# Fitting an antibody Fv to a bacterial ArsR-type helix-turn-helix protein

How does an antibody grip a surface made mostly of serines, threonines and charged residues, with only scattered nonpolar side chains? Each polar group it buries loses contact with water and needs a suitable partner in return. That is the problem at this largely helical site on a bacterial HTH arsR-type domain-containing protein.

Target: MNLLKINKVLANQTRLDILKWLKNPEKNFPPHQDIKHFDFGVCVNNIRDKSGLSQSTISLYMSTMENVKLVILTRVGKWSYYKRNEETIANYLAEISKQLI

Starting Fv: VH: QVQLVQSGAEVKKPGASVKVSCKASGYTFEDYIIEWVRQAPRQGLEWMGEILPLKGITRLNQKFKDRVTMTRDTSTSTVYMELSSLRSEDTAVYYCARASERGAMDYWGQGTLVTVSS VL: DIVMTQTPLSLSVTPGQPASISCRSSQSLVGRYGHIYLYWYLHKPGQPPQLLIYEASKRASGVPDRFSGSGSGTDFTLKISRVEAEDVGVYYCMQGRDNPTTFGGGTKVEIK

A model of the two together, with the target as the first chain:
Amino acid sequence: MNLLKINKVLANQTRLDILKWLKNPEKNFPPHQDIKHFDFGVCVNNIRDKSGLSQSTISLYMSTMENVKLVILTRVGKWSYYKRNEETIANYLAEISKQLI
Amino acid sequence: QVQLVQSGAEVKKPGASVKVSCKASGYTFEDYIIEWVRQAPRQGLEWMGEILPLKGITRLNQKFKDRVTMTRDTSTSTVYMELSSLRSEDTAVYYCARASERGAMDYWGQGTLVTVSS
Amino acid sequence: DIVMTQTPLSLSVTPGQPASISCRSSQSLVGRYGHIYLYWYLHKPGQPPQLLIYEASKRASGVPDRFSGSGSGTDFTLKISRVEAEDVGVYYCMQGRDNPTTFGGGTKVEIK
Repeated sequence: MNLLKINKVLANQTRLDILKWLKNPEKNFPPHQDIKHFDFGVCVNNIRDKSGLSQSTISLYMSTMENVKLVILTRVGKWSYYKRNEETIANYLAEISKQLI
Repeated sequence: QVQLVQSGAEVKKPGASVKVSCKASGYTFEDYIIEWVRQAPRQGLEWMGEILPLKGITRLNQKFKDRVTMTRDTSTSTVYMELSSLRSEDTAVYYCARASERGAMDYWGQGTLVTVSS
Repeated sequence: DIVMTQTPLSLSVTPGQPASISCRSSQSLVGRYGHIYLYWYLHKPGQPPQLLIYEASKRASGVPDRFSGSGSGTDFTLKISRVEAEDVGVYYCMQGRDNPTTFGGGTKVEIK
């Protein structure tokens, strides 16, 4: 696990907010018109709309978080869905605690 | 301070290609989209496309799709726009601009005049 | 493509008087959470374009408060409460809701 890479990705308020919203997707997002559940996470268009990011910036930010495995991408047809990678987040928190506490 | 510095003016003949550079400084290059916008004489602003620097992914205006290529060099924090098969109506000032995360073009290069004449 | 229509094509304004520029889009620029993907730029002679307004109504850094933006849905307005000589140039609206990004045709503002 590269803690510095993850720290750099988390050093952006909008990316933090996205991770926070994805913790409770049913509370924060409507279901997608074609997929009425959140088993794959939240459609990127819904994340864009809630964040107010441009289409290009949401693509960049979600790819940045995926590259460090903070989120998991699932493609269903032409649609991209993202959910939290709970294993990565748990491992990150454990490693931060081990090094700083 | 954010700064975008473009390459100098160019004069080209019809059918040639031009490659305009845009060097970014004062921010983390991979974190922001670079837009390309042009203005022909006595015309409005026209969006040509954009590049996502992290992976080099582009989104191009269909008007130009077969003639425009956008690339970047992360080691020099530079983006490039190449326009091929030039026509006289491609005479314009070409701008690069940084997009904010909300999609506003908040910092612009100084512009590059490309003149296409026989 | 979202078509952006500006009116008028030009304005000739007495210094100190207000100016108003209209921009209409062929589709709504409002996301489902209320974010508005409408922007205003000023292109002064001899300079690159500069951002004036983002999200329909928010002034960019350094933009005087005589500039204000309003509107929602498909109808948007830029107002200059008191036009000054430095405000001369061409004003453009832009949408960032859908690709391709598109601009209005521009409104030239001059001092008479």

All structures and changes in binding here are computed predictions, and none is measured. Each step mutates the template, meaning the best design so far, and is compared with it. Antibody residues are marked heavy or light, and numbering is sequential along each chain.

## Step 1: heavy Y32H, R59K and E101K

The combination of heavy Y32H, R59K and E101K scores below the template. Heavy E101, in CDR-H3, hydrogen-bonds to target T14 and Y61, heavy R59 in CDR-H2 bonds to target S59, and heavy Y32 in CDR-H1 only grazes target L60. The mutant cannot be placed reliably on the target. Charge reversal at heavy 101 is a plausible cause, but this step does not isolate it.

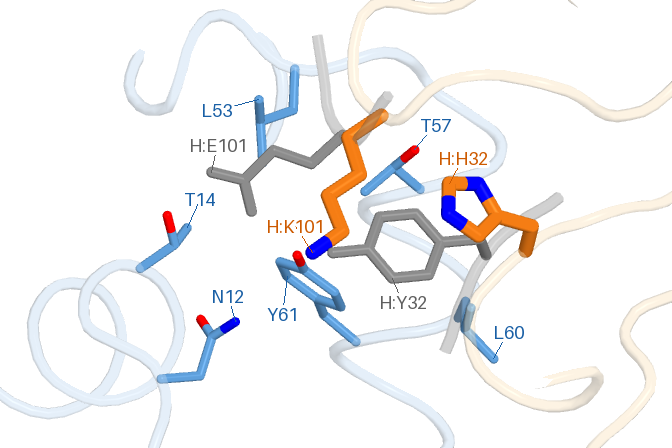
Heavy E101K and Y32H, with old side chains gray, new ones orange, and target residues including T14, L60 and Y61 blue. These views use one predicted model apiece and draw its polar contacts as dashes; the description keeps to bonds found in a majority of the models.

## Step 2: light G31P

Light G31P leaves predicted binding about unchanged and is not kept. This CDR-L1 glycine has no consistent target contact, whereas proline rests against target D49. Next door, however, light R32 loses its salt bridge to that aspartate, and light H35 loses its bond to the backbone of target K50. Gains and losses may cancel.

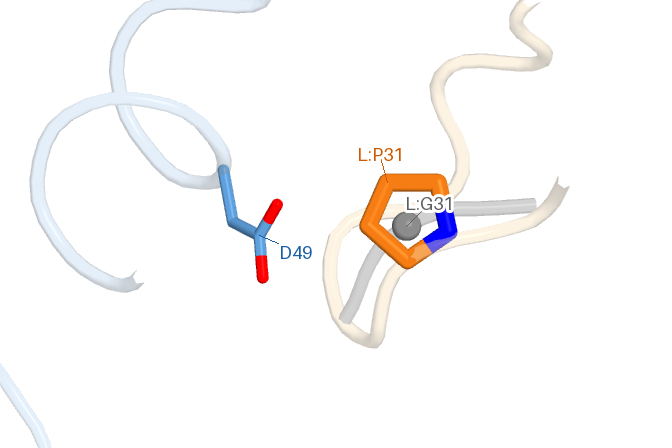
Light G31P beside target D49.

## Step 3: heavy E30V

The calculation is indifferent to heavy E30V, so the template stays. Glutamate and valine both merely brush target L60 from this CDR-H1 position, which suggests that neither contributes much in this pose.

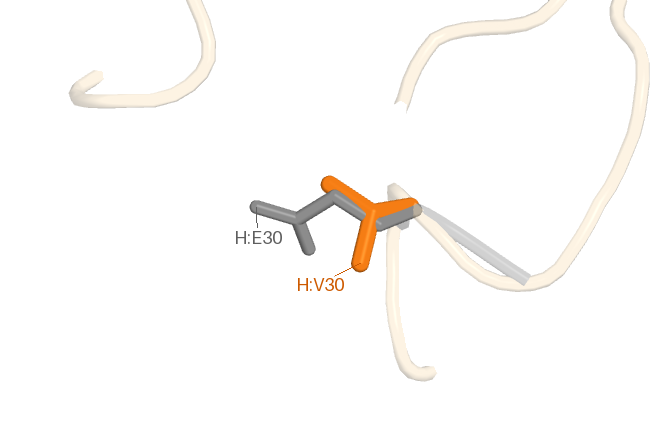
Heavy E30V, with no target residue near enough to draw.

## Step 4: heavy E101H

Heavy E101H is predicted to impair binding. Besides bonding to target T14 and Y61, the glutamate lies against target L53, and its backbone bonds to target S54 and T57. With histidine, no dependable binding mode emerges. A mostly neutral ring probably cannot reproduce the reach and hydrogen bonding of the carboxylate.

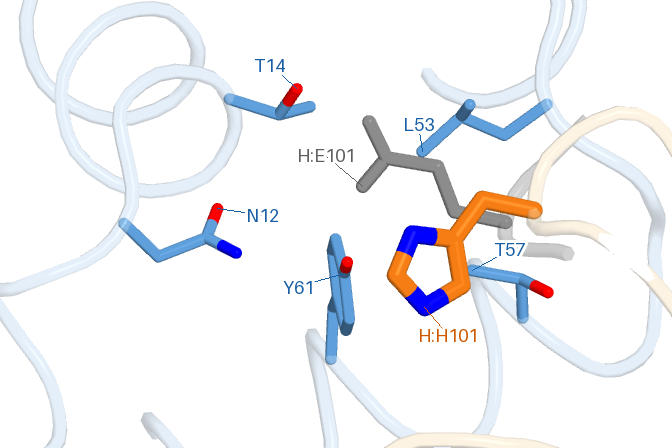
Heavy E101H among target N12, T14, L53, T57 and Y61.

## Step 5: heavy I33Q and E101L, light Y37E

Heavy I33Q and E101L with light Y37E are disfavored by the calculation. In the template, heavy I33 of CDR-H1 sits against target S56 and L60, and light Y37 of CDR-L1 bonds to the backbone of target L53. The mutations make both positions more polar while removing the carboxylate at heavy 101. The resulting complex is too uncertain to show which change matters.

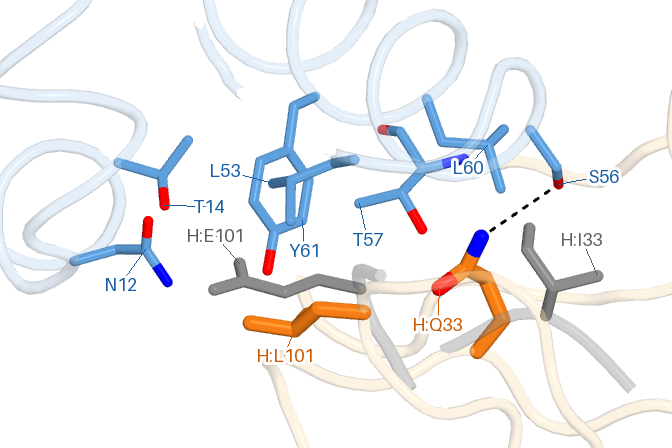
Heavy E101L and I33Q near target T14, S56, L60 and Y61.

## Step 6: heavy R59E

Predicted binding is reduced by heavy R59E. Arginine can donate a hydrogen bond to target S59, while glutamate is shorter and oppositely charged. The mutant has no trustworthy placement, so contacts cannot settle the cause.

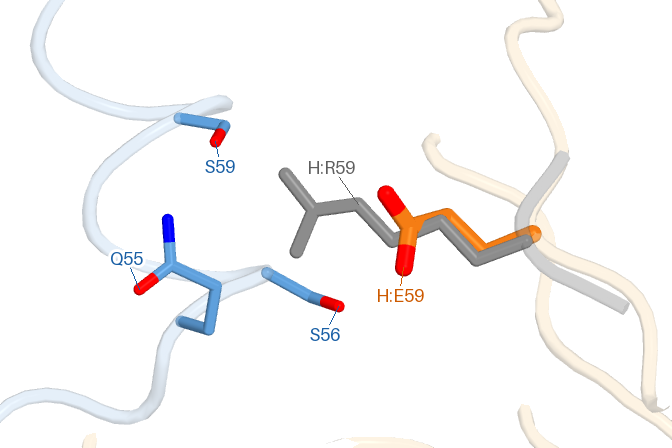
Heavy R59E with target Q55, S56 and S59.

## Step 7: light Y37F

With light Y37F, the modelled interface improves greatly, and this becomes the template. Removing the hydroxyl ends the bond to the backbone of target L53, but the ring now lies along the target's G52, L53 and S54 loop. Heavy I33 also gains contact with target T57, and heavy E50 with target L60, although heavy R59 loses its bond to target S59. The hydroxyl may have cost more in desolvation or fit than its hydrogen bond repaid.

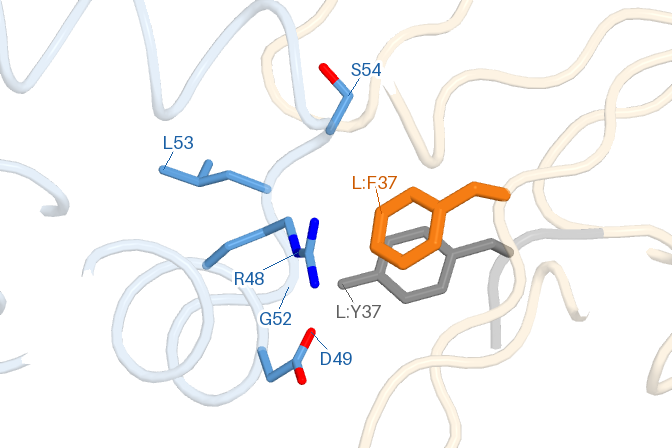
Light Y37F with target R48, D49, G52, L53 and S54.

## Step 8: heavy K55L

Heavy K55L scores far above the template and is carried forward. This CDR-H2 lysine touches target T64 and V68 but holds its positive charge near target K5. Leucine nestles against target K5, V9, T64 and N67, and nearby heavy I57 gains contact with the last two. Relief of repulsion together with better nonpolar packing is a likely explanation.

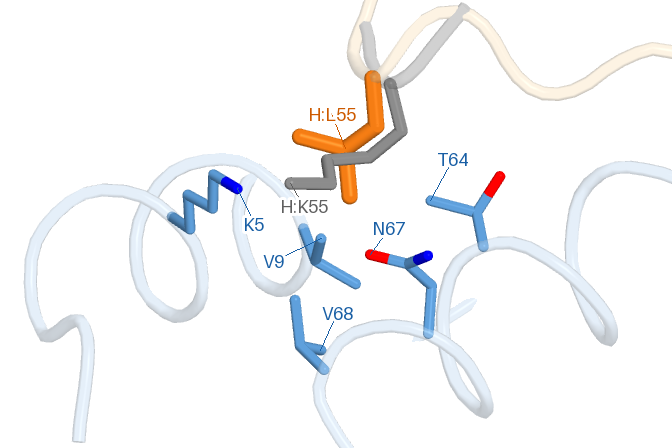
Heavy K55L among target K5, V9, T64, N67 and V68.

## Step 9: heavy E101W

Heavy E101W is strongly disfavored by the calculation. In the current template, glutamate bonds to target N12 and Y61, and its backbone to target S54 and T57. Tryptophan makes only glancing contacts in their place. The bulky indole seems unable to settle into this polar niche.

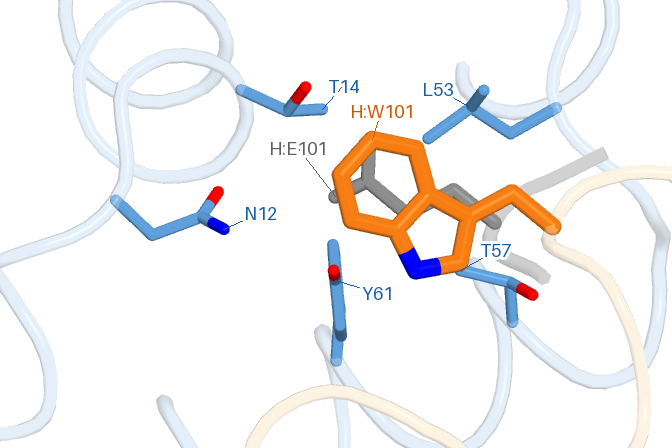
Heavy E101W near target N12, T14, L53, T57 and Y61.

## Step 10: heavy L55R

The modelled interface deteriorates with heavy L55R. Arginine keeps the leucine's contacts with target K5, V9 and T64 and even bonds to target N67. It also restores positive charge beside target K5, which apparently outweighs the new bond and agrees with step 8.

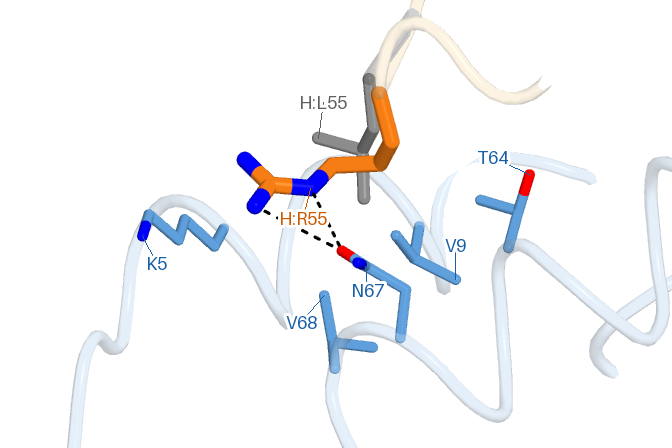
Heavy L55R with target K5, V9, T64, N67 and V68.

## Step 11: heavy L52E and I57V, light R97H

Together, heavy L52E, heavy I57V and light R97H are predicted to impair binding. In CDR-H2, heavy L52 covers target L60 and Y61, and heavy I57 meets target T64 and N67. Their replacements hardly reach the helix. In CDR-L3, histidine at light 97 gives up the salt bridge to target D49 but adds a bond to target R48. Thinner helix packing could explain the result, though the effects are not separated.

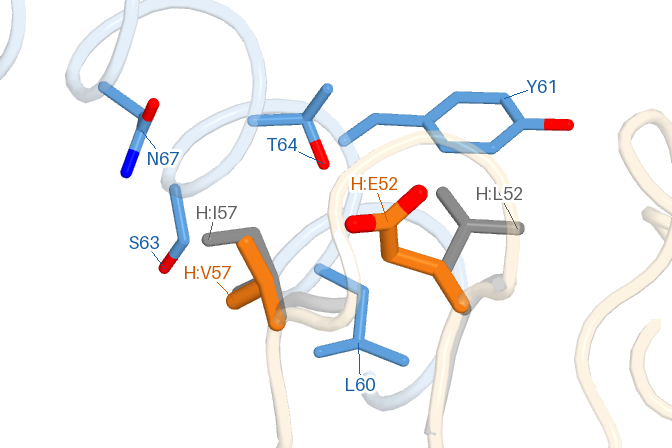
Heavy I57V and L52E beside target L60, Y61, S63, T64 and N67.

## Step 12: heavy L52D, light H35Y and T101V

Heavy L52D with light H35Y and T101V scores far below the template. Aspartate still touches target L60 and bonds to target T64, but loses the leucine's contact with target Y61. The light mutations change little locally: position 35 stays on target G52, and position 101 still skims target S56. Charge against a nonpolar patch is a suspect, as in step 11, but the light mutations may contribute.

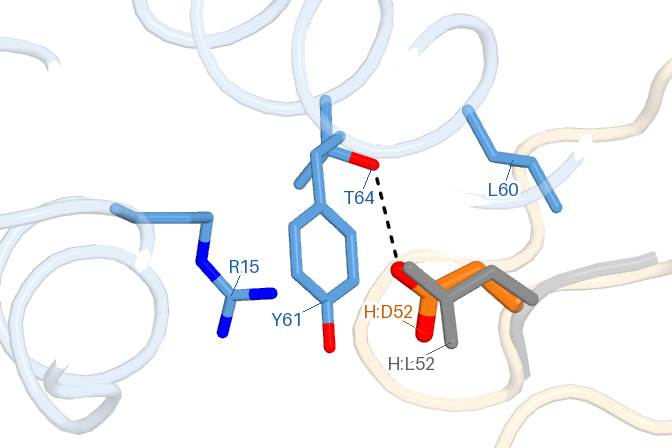
Heavy L52D with target R15, L60, Y61 and T64.

## Step 13: light Y33W, R97S and D98N

Predicted binding is essentially unchanged by light Y33W, R97S and D98N, which are not kept. Either aromatic ring at light 33 lies against target D49 and K50, and light 98 remains peripheral. Serine at light 97 keeps the backbone bond to target R48. It loses the salt bridge to target D49 but also removes a like charge beside target R48, perhaps an even trade.

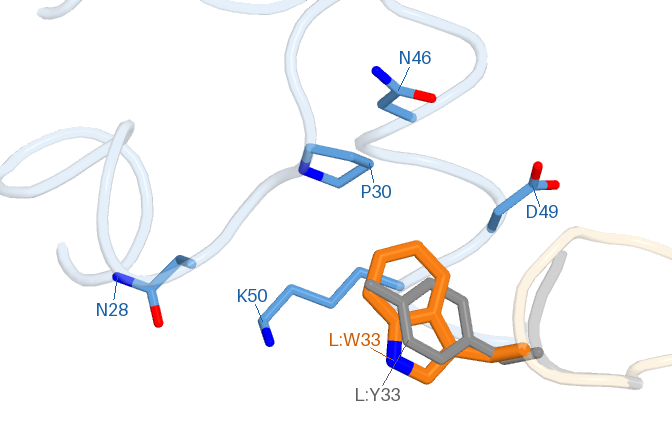
Light Y33W near target N28, P30, N46, D49 and K50.

## Step 14: heavy I33H, L55G and E101L

With heavy I33H, L55G and E101L, the modelled interface deteriorates sharply. Histidine loses the isoleucine's contact with target T57, and glycine vacates the patch around target V9 and T64. Leucine at heavy 101 retains the backbone bonds but cannot make the side-chain bonds to target N12 and Y61. Any of these losses could contribute.

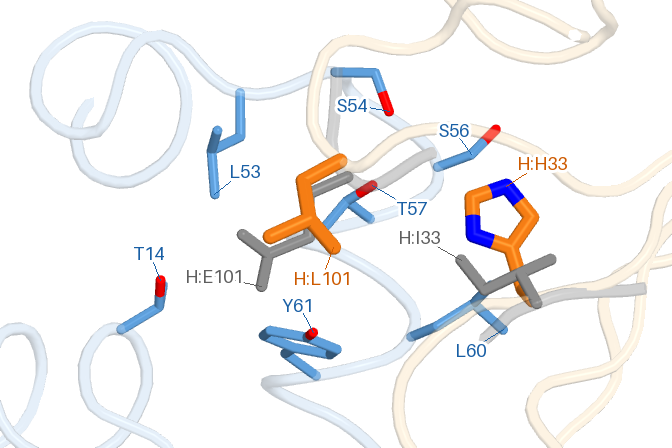
Heavy E101L and I33H with target residues including S54, T57, L60 and Y61.

## Step 15: heavy R59Q and G103S, light R97G

Heavy R59Q and G103S with light R97G are favored by the calculation, and all three join the template. Where glycine in CDR-H3 scarcely meets target S54, heavy S103 bonds to its backbone and side chain, and to target T57. Heavy Q59 trades a bond to target S56 for contact with target L60. Light G97 keeps only the backbone bond to target R48, and heavy E101 loses contact with target N12 and L53. The serine's network is an appealing explanation, but the gain belongs to the set.

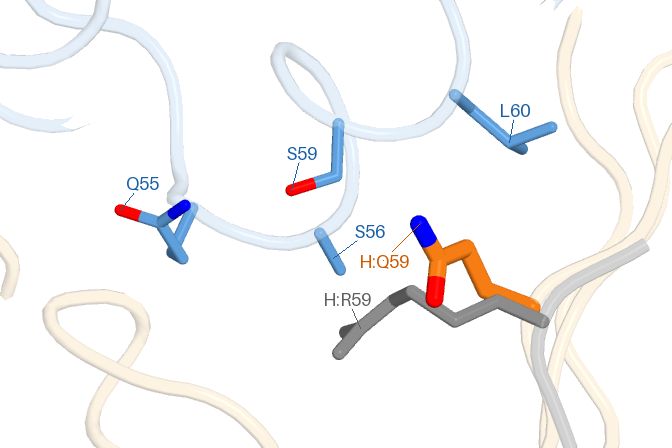
Heavy R59Q beside target Q55, S56, S59 and L60.

## Step 16: heavy L55P

Heavy L55P reduces predicted binding. Leucine reaches target K5, T64 and N67, while proline retains only T64, and neighboring heavy L54 loses target V9. Proline's short reach and constrained backbone may both disturb the loop's fit.

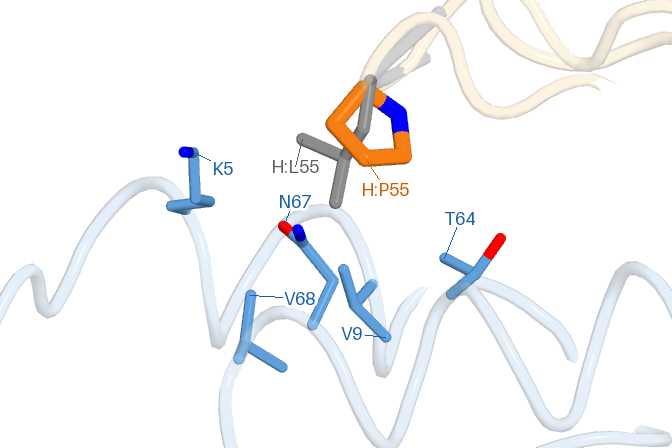
Heavy L55P among target K5, V9, T64, N67 and V68.

## What this target wants

The best design carries light Y37F and R97G with heavy K55L, R59Q and G103S. It scores far above the start, and its interface is predicted with confidence.

Final Fv: VH: QVQLVQSGAEVKKPGASVKVSCKASGYTFEDYIIEWVRQAPRQGLEWMGEILPLLGITQLNQKFKDRVTMTRDTSTSTVYMELSSLRSEDTAVYYCARASERSAMDYWGQGTLVTVSS VL: DIVMTQTPLSLSVTPGQPASISCRSSQSLVGRYGHIFLYWYLHKPGQPPQLLIYEASKRASGVPDRFSGSGSGTDFTLKISRVEAEDVGVYYCMQGGDNPTTFGGGTKVEIK

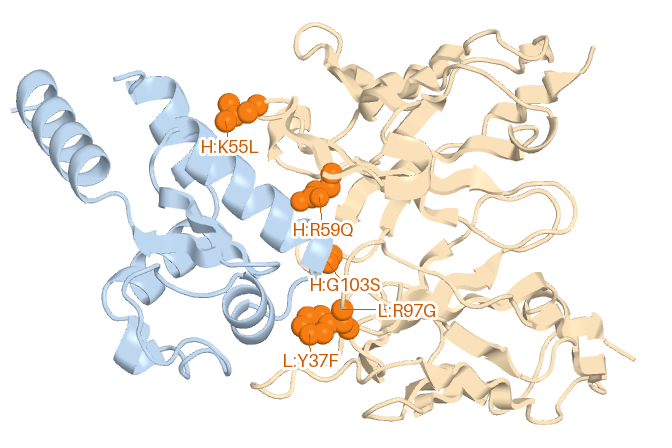
The final complex, with the target pale blue, the binder pale orange and side chains that differ from the start as orange spheres.

The clearest predicted preferences, each supported by a single mutation, are phenylalanine at light 37 against the target's G52 and L53 loop, and leucine at heavy 55 near target K5 and T64. The predictions also favor keeping aliphatic residues at heavy 33, 52 and 57 along the helix bearing target L60, although that evidence comes from combined mutations.

Among polar contacts, the favored design places a small hydroxyl side chain at heavy 103 beside target S54 and T57. Glutamate at heavy 101 scores above every replacement tried, but those comparisons precede step 15, and it is not among the final model's steady contacts. Light 33 appears to accept tyrosine or tryptophan, while light 97 can bond through its backbone without a long side chain.

The predictions argue against positive charge or proline at heavy 55, histidine or tryptophan at heavy 101, glutamate at heavy 59 and, less certainly, acidic residues at heavy 52.